The target is a bacterial Asp23/Gls24 family envelope stress response protein: MTEETKLGRIEISPAAVATLASQAVLGCYGVVGLSSPSLRHGLAEVLRRDNTRRGVEVRLVDHEIVIDLYVVIEYGTRVSEVAHNVMQNVKFNVEKALGVPVAQVNVHVQGLRVSSQD

The starting design is a minibinder of 93 residues: NSLSSSELNKKIYEIMLKALLKKLPKKEQKKFTDIYNSLSIYEKAQLLYNGGDVYIKMFKAGKTALELRKAIIKSKQKRFKELGLPFKFKENQ

Predicted structure:
Amino acid sequence: MTEETKLGRIEISPAAVATLASQAVLGCYGVVGLSSPSLRHGLAEVLRRDNTRRGVEVRLVDHEIVIDLYVVIEYGTRVSEVAHNVMQNVKFNVEKALGVPVAQVNVHVQGLRVSSQD
Amino acid sequence: NSLSSSELNKKIYEIMLKALLKKLPKKEQKKFTDIYNSLSIYEKAQLLYNGGDVYIKMFKAGKTALELRKAIIKSKQKRFKELGLPFKFKENQ
Repeated sequence: MTEETKLGRIEISPAAVATLASQAVLGCYGVVGLSSPSLRHGLAEVLRRDNTRRGVEVRLVDHEIVIDLYVVIEYGTRVSEVAHNVMQNVKFNVEKALGVPVAQVNVHVQGLRVSSQD
Repeated sequence: NSLSSSELNKKIYEIMLKALLKKLPKKEQKKFTDIYNSLSIYEKAQLLYNGGDVYIKMFKAGKTALELRKAIIKSKQKRFKELGLPFKFKENQ
């Protein structure tokens, strides 16, 4: 990811964005974890170390940062409210931590986790 | 379930900038705004999210636009180092 300034060129790794996004999403209420979107095994995960975390994809679309999150949500929570809070929290935390604009955060619910009566 | 567009970021940044400008006398707000508007979006994000008060203090102390820009880049480099993340800046020659 690159940005031209009057003093020079800023270059930020998509992997840096993915690392912080994964940390932020795992701190959100109602999120059990991240899940790979269509992976049956770990091979693709190993091949994409630079700019992909398990369940986190970072893209540039028309020079804007777009983050896709693939999450498992806690059963018994309001899924749409959890997803909305994830979007807002991830956007804010990534923007604050790195000083970069995030145009969009998409949350893909991969499943629900049924918890015990604890 | 899409949250944001570039229009949302513009509105958020406008609100944050207005709050920051209230720390300056009215007669100085336009000059600071002109400096801010000359920044790239990555520089604006750094200024607003990470240490806006510092940049206001530098401006009050008479620092130039160039000095503020250098401070923004240096702050971003320091932040990435603290996070253990790669940051590359290729200075113009």

The site includes a target strand and its preceding loop, from Glu3 to Ile12, and a helix end and loop from Lys91 to Ala103. These offer both nonpolar side chains and exposed backbone for hydrogen bonding. All structures and binding effects here are computed rather than measured, and they may be mistaken.

What happens when S4E and R69V are made together? Binder Ser4 rests against target Lys91, while binder Arg69 touches target Lys6 and Leu7, close to the positive charge of Lys6.

Result: Predicted binding is greatly reduced, and the binder has no reliable placement. Removing a possible repulsion is not enough to make this pair work, though neither mutation can be blamed individually. The starting design remains the current lead.

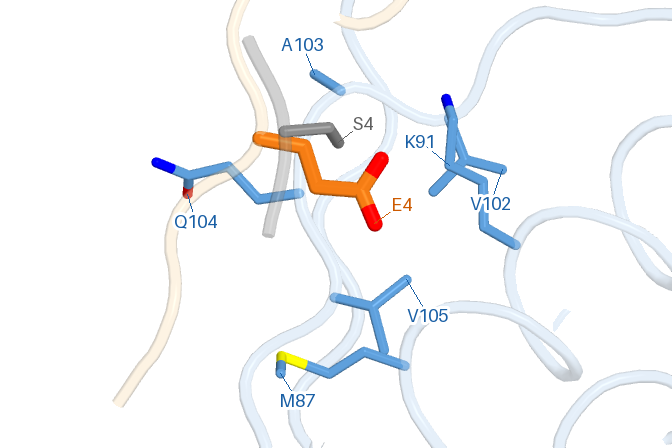
S4E is shown near target Met87, Lys91 and Ala103, with the old side chain gray, the new one orange and target residues blue. Here and below, any dashes link polar atoms that lie close in one sampled model; the text counts only contacts that most of the models share.

What does adding a negative charge with Q46E do? Binder Gln46 sits in a helix and only grazes target Leu98 and Gly99.

Result: The mutation is predicted to boost binding, and this design becomes the current lead. Glutamate makes equally little contact, so its own interactions do not explain the gain. Small shifts occur elsewhere, including a new hydrogen bond from binder Tyr42 to the backbone of target His63.

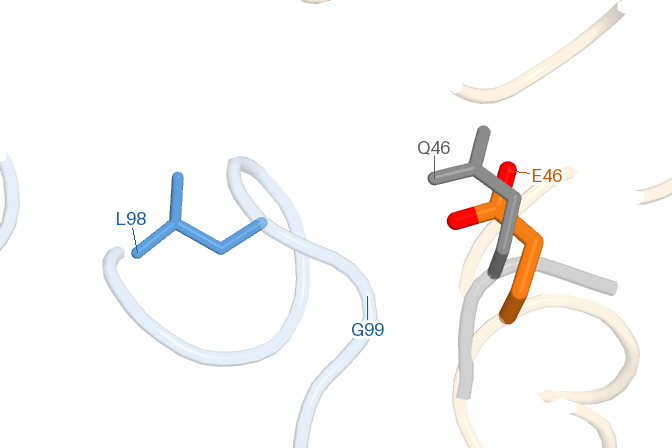
Q46E is shown beside target Leu98 and Gly99.

Can one positive side chain replace another in K76R? In the current lead, the binder's helical Lys76 forms a salt bridge with target Glu3, hydrogen-bonds to the backbone of Leu98 and Gly99, and lies against Gly99.

Result: The design is inferior by the score and is dropped. Arginine keeps the salt bridge and the Gly99 bond, but loses the Leu98 bond and the close fit against Gly99. Its broad, flat tip probably suits this backbone less well than lysine's compact one.

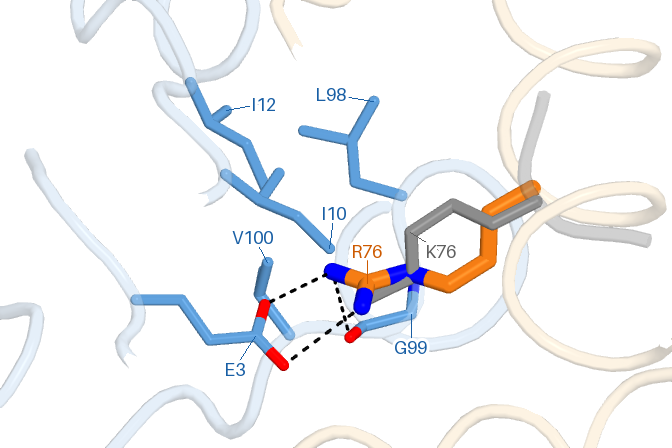
K76R is shown with target Glu3, Leu98 and Gly99.

How does the pair R79M and K88E fare? Binder Arg79, in a helix, hydrogen-bonds to the backbone of target Lys96 and Ala97 and touches Ala97. Binder Lys88, in a strand, pairs backbone to backbone with target Glu11.

Result: The pair is predicted to weaken binding sharply and is discarded, with no dependable bound structure. Methionine cannot donate arginine's hydrogen bonds, and the new glutamate may repel target Glu11. Either could be responsible.

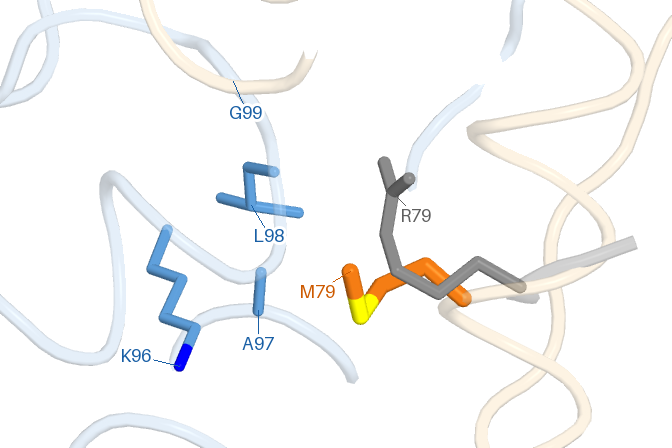
R79M is shown near target Lys96, Ala97 and Leu98.

What follows from F80V, which keeps a helical position nonpolar but makes it smaller? Binder Phe80 leans on target Leu98.

Result: Predicted binding is much reduced, no convincing complex emerges, and phenylalanine stays. Valine may be too short to reach Leu98, and its branching near the backbone is also less favorable in a helix.

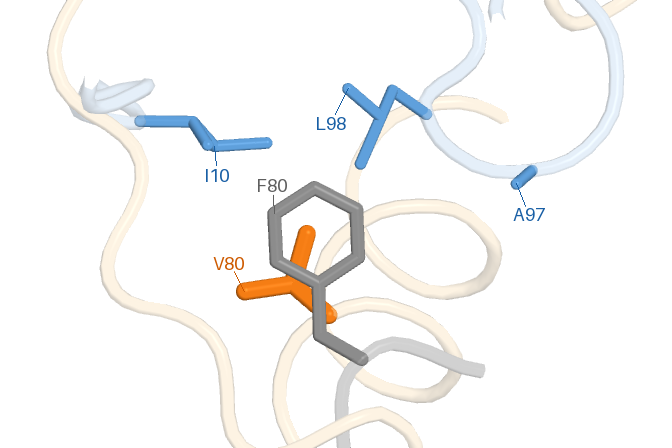
F80V is shown with target Ile10, Ala97 and Leu98.

What if K76E reverses the charge of binder Lys76, which meets target Glu3 and the backbone of Leu98 and Gly99?

Result: This design is far inferior by the score, cannot be placed with confidence, and is set aside. Glutamate cannot donate hydrogen bonds to backbone carbonyls and would likely repel Glu3. Together with K76R, this suggests that both charge and shape matter here.

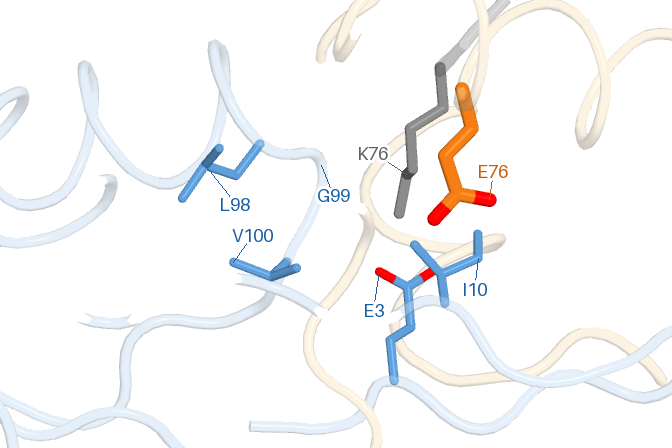
K76E is laid onto the earlier design's pose, near target Glu3, Leu98 and Gly99.

How does a smaller ring behave in Y42H? The binder's helical Tyr42 lies against target Glu3, Val100 and Pro101 and hydrogen-bonds to the backbone of His63.

Result: Predicted binding is essentially unchanged, so the current lead stands. Histidine preserves the packing without the His63 bond, which suggests that the ring matters more than that bond.

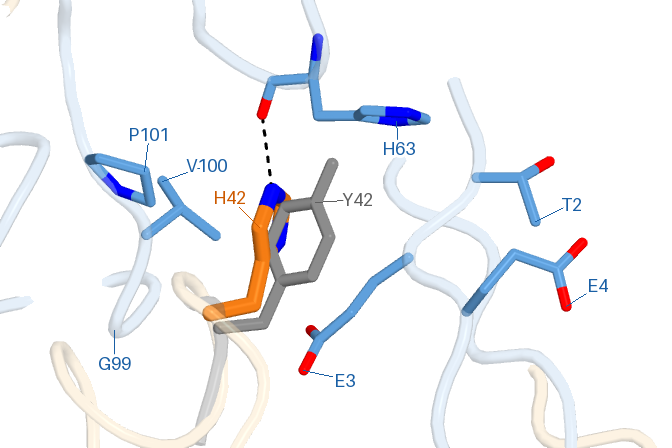
Y42H is shown among target Glu3, His63, Val100 and Pro101.

And what of Y42D, which puts a short acid where the binder's tyrosine meets target Glu3, Val100 and Pro101?

Result: The mutation is predicted to diminish binding severely and is rejected, leaving no trustworthy pose to inspect. Unlike histidine, aspartate has no ring to cover the nonpolar surface, and it probably brings negative charge too near target Glu3.

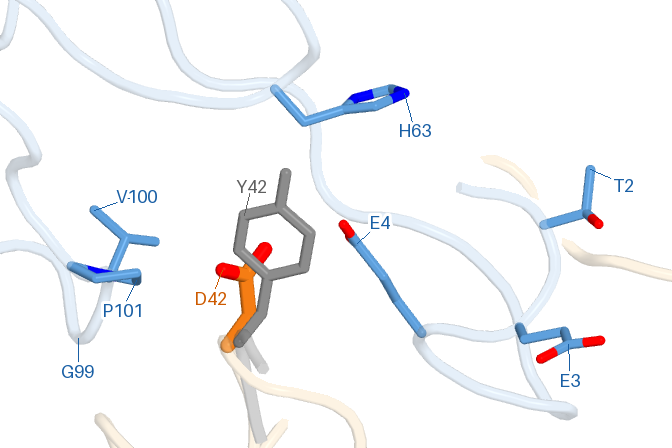
Y42D is shown among target Glu3, His63, Val100 and Pro101.

Does K90L, a nonpolar replacement in a binder strand, make a difference? Binder Lys90 pairs through its backbone with target Arg9.

Result: The design is about level by the score and is not kept. Leucine makes the same backbone bond, so this contact seems to depend little on the side chain.

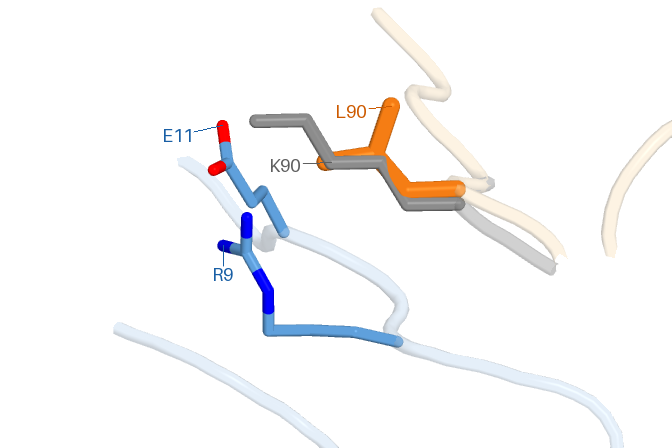
K90L is shown beside target Arg9 and Glu11.

What comes of placing valines in the binder's loops with F87V and N92V? Binder Phe87 touches target Ile10. Binder Asn92 hydrogen-bonds to the backbone of target Lys6, pairs with that of Leu7, and rests on Leu7 and Gly8.

Result: Predicted binding is reduced, and neither mutation carries forward. Binder Val87 loses Ile10 and only skims target Glu11 and Ile12, while Val92 keeps the Leu7 and Gly8 contacts but lacks the Lys6 bond. Either loss could account for the decline.

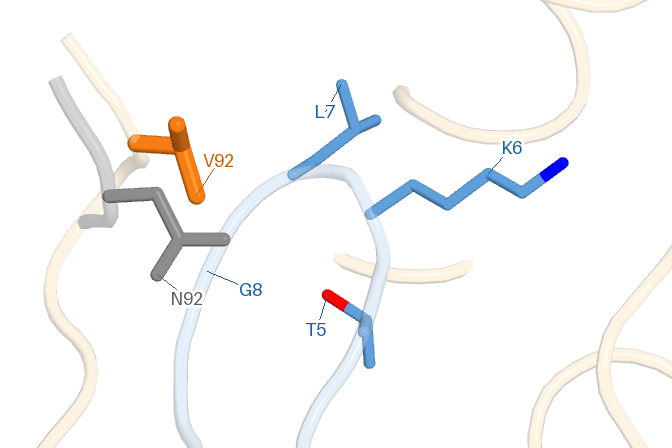
N92V is shown with target Lys6, Leu7 and Gly8.

What is the effect of removing a hydroxyl with S40A? Binder Ser40, in a loop just before a helix, hydrogen-bonds to the backbone of target Glu4.

Result: The mutation is predicted to strengthen binding and joins Q46E in the current lead. Alanine nestles against target Glu3 and Thr5, and neighboring binder Ile41 gains packing and a backbone hydrogen bond with Glu3. A closer local fit may outweigh the losses, which include serine's bond and the salt bridge from binder Lys76.

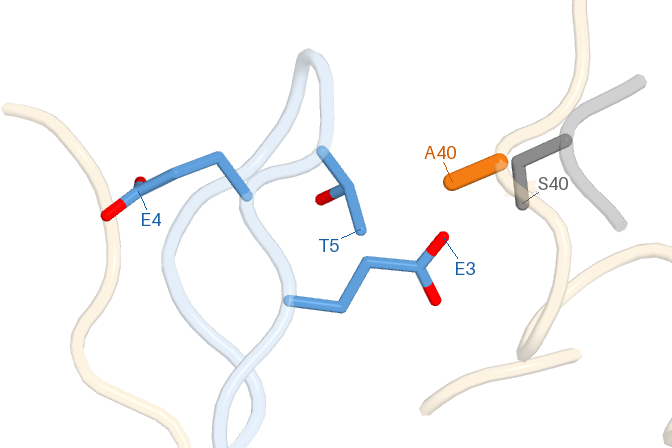
S40A is shown beside target Glu3, Glu4 and Thr5.

How do E43I and P86K act together? The binder's helical Glu43 touches target Thr5, while its loop residue Pro86 scarcely reaches target Ser13.

Result: The design is far inferior by the score and is dropped. Binder Ile43 meets target Ile10 instead of Thr5, and binder Lys86 only brushes target Glu11 and Ser13. Binder Ala40 also loses its packing against Thr5, as Ile41 does against Glu3. That patch may have been disturbed, though the mutations' effects cannot be separated.

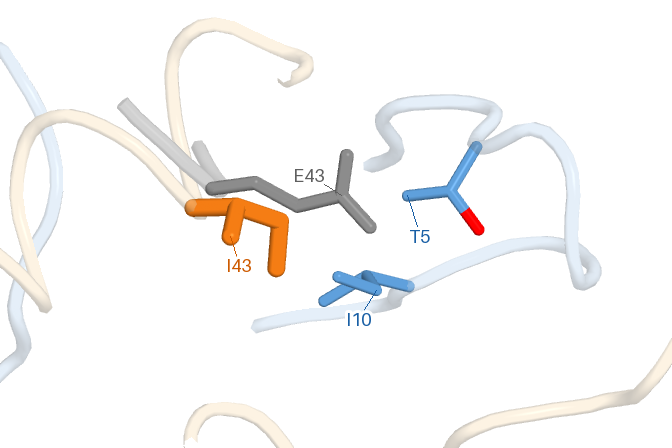
E43I is shown with target Thr5 and Ile10.

What do E7S and I41T bring? Binder Glu7, in a loop, has no consistent target contact. The binder's helical Ile41 touches target Glu3 and Pro101 and bonds to Glu3 through its own backbone.

Result: Predicted binding is improved, and both mutations enter the current lead. Binder Ser7 pairs with the backbone of target Ala103. Binder Thr41 keeps the backbone bond to target Glu3, adds a side-chain bond to it, and touches His63 and Pro101. The binder's Asn1 and Ser2 also engage target Val109 and His108, respectively. Longer strand pairing and the threonine hydroxyl may both contribute.

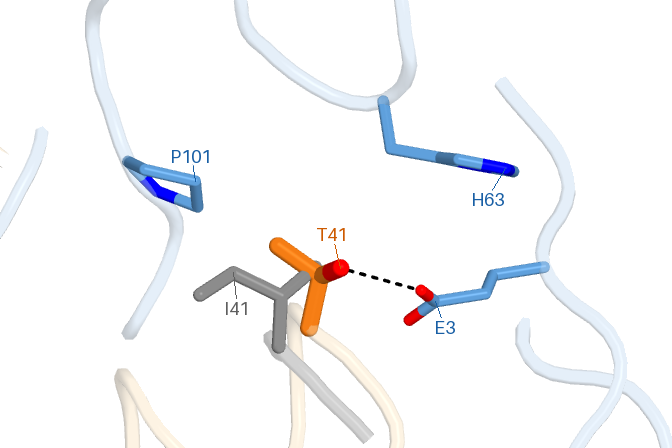
I41T is shown with target Glu3, His63 and Pro101.

How does an aromatic side chain fare in R79Y? Binder Arg79 now rests on target Ala97 and hydrogen-bonds to its backbone.

Result: The mutation is predicted to weaken binding greatly, the binder's position becomes uncertain, and arginine stays. A flexible, positive donor probably suits the carbonyls at this target helix end, a reading that also fits the design containing R79M.

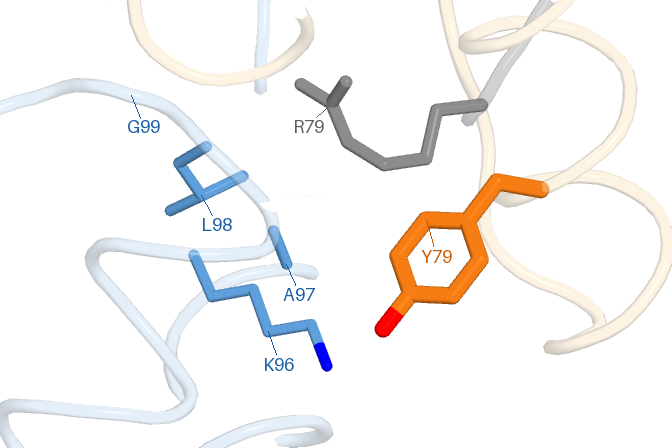
R79Y is shown near target Lys96, Ala97 and Leu98.

What changes with N1Y and L66E? Binder Asn1, in a strand, pairs with the backbone of target Val109, and the binder's helical Leu66 touches target Leu7.

Result: Predicted binding is about the same, and the current lead is retained. Binder Tyr1 keeps the pairing and adds packing against target Val79, Ser80 and Val109, while binder Glu66 still touches Leu7. The added contacts may be worth little, or the mutations may offset each other.

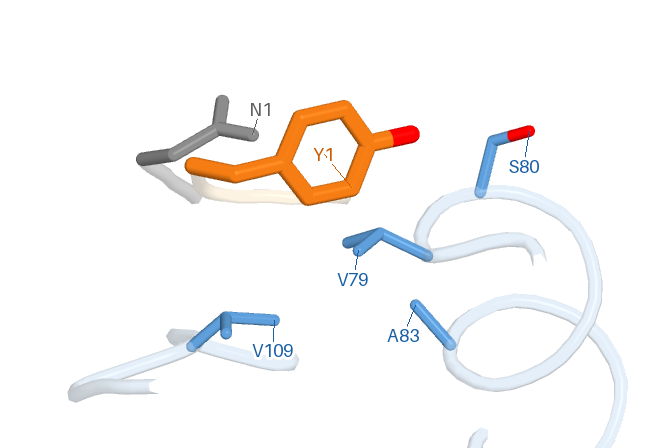
N1Y is shown with target Val79, Ser80 and Val109.

Does the extra methyl group of S7T matter? Binder Ser7 lies against target Ala103 and pairs with its backbone.

Result: The design roughly ties by the score, so serine stays. Threonine retains the backbone bond and rests on target Lys91 instead, suggesting that either small residue can support the pairing.

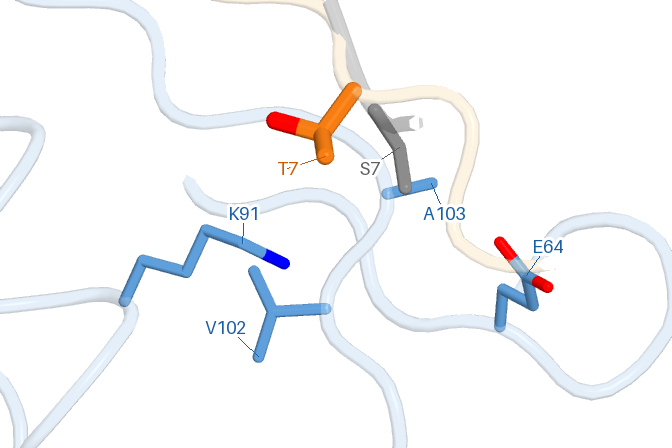
S7T is shown near target Lys91, Val102 and Ala103.

The best design overall carries E7S, S40A, I41T and Q46E. It is far superior to the start by the score, and its interface is predicted with confidence.

Its sequence is: NSLSSSSLNKKIYEIMLKALLKKLPKKEQKKFTDIYNSLATYEKAELLYNGGDVYIKMFKAGKTALELRKAIIKSKQKRFKELGLPFKFKENQ

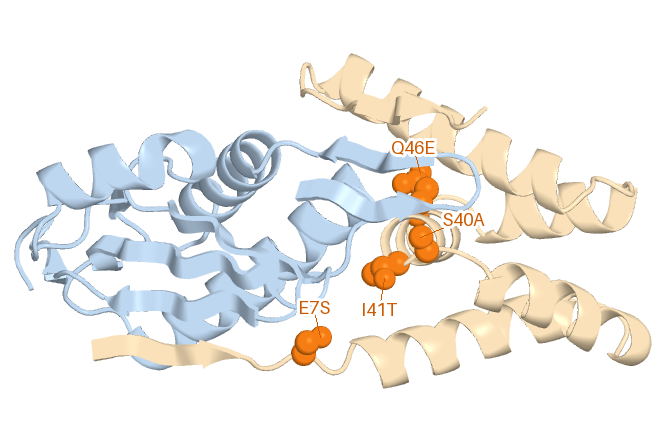
The final complex is shown with the target pale blue, the binder pale orange and the side chains changed by E7S, S40A, I41T and Q46E as orange spheres.

Against this target, the predictions favor a binder that satisfies exposed backbone. Binder residues 1 to 7 pair along target Ala103 to Val109, and binder residues 88 to 92 along target Leu7 to Glu11. Some side chains there can vary: serine or threonine serves at position 7, and lysine or leucine at 90.

Between these segments, the predictions favor binder Lys76 and Arg79 as donors to the backbone of target Ala97 to Gly99, a large nonpolar Phe80 against target Leu98, and a ring at binder position 42 over target Val100 and Pro101. Alanine is preferred at binder position 40, as is glutamate at 46 for reasons the contacts leave open. Support for binder Thr41, Glu43, Phe87 and Asn92 comes only from paired mutations. The predictions argue against acids at binder positions 42 and 76, arginine at 76, tyrosine at 79, and shrinking Phe80 to valine.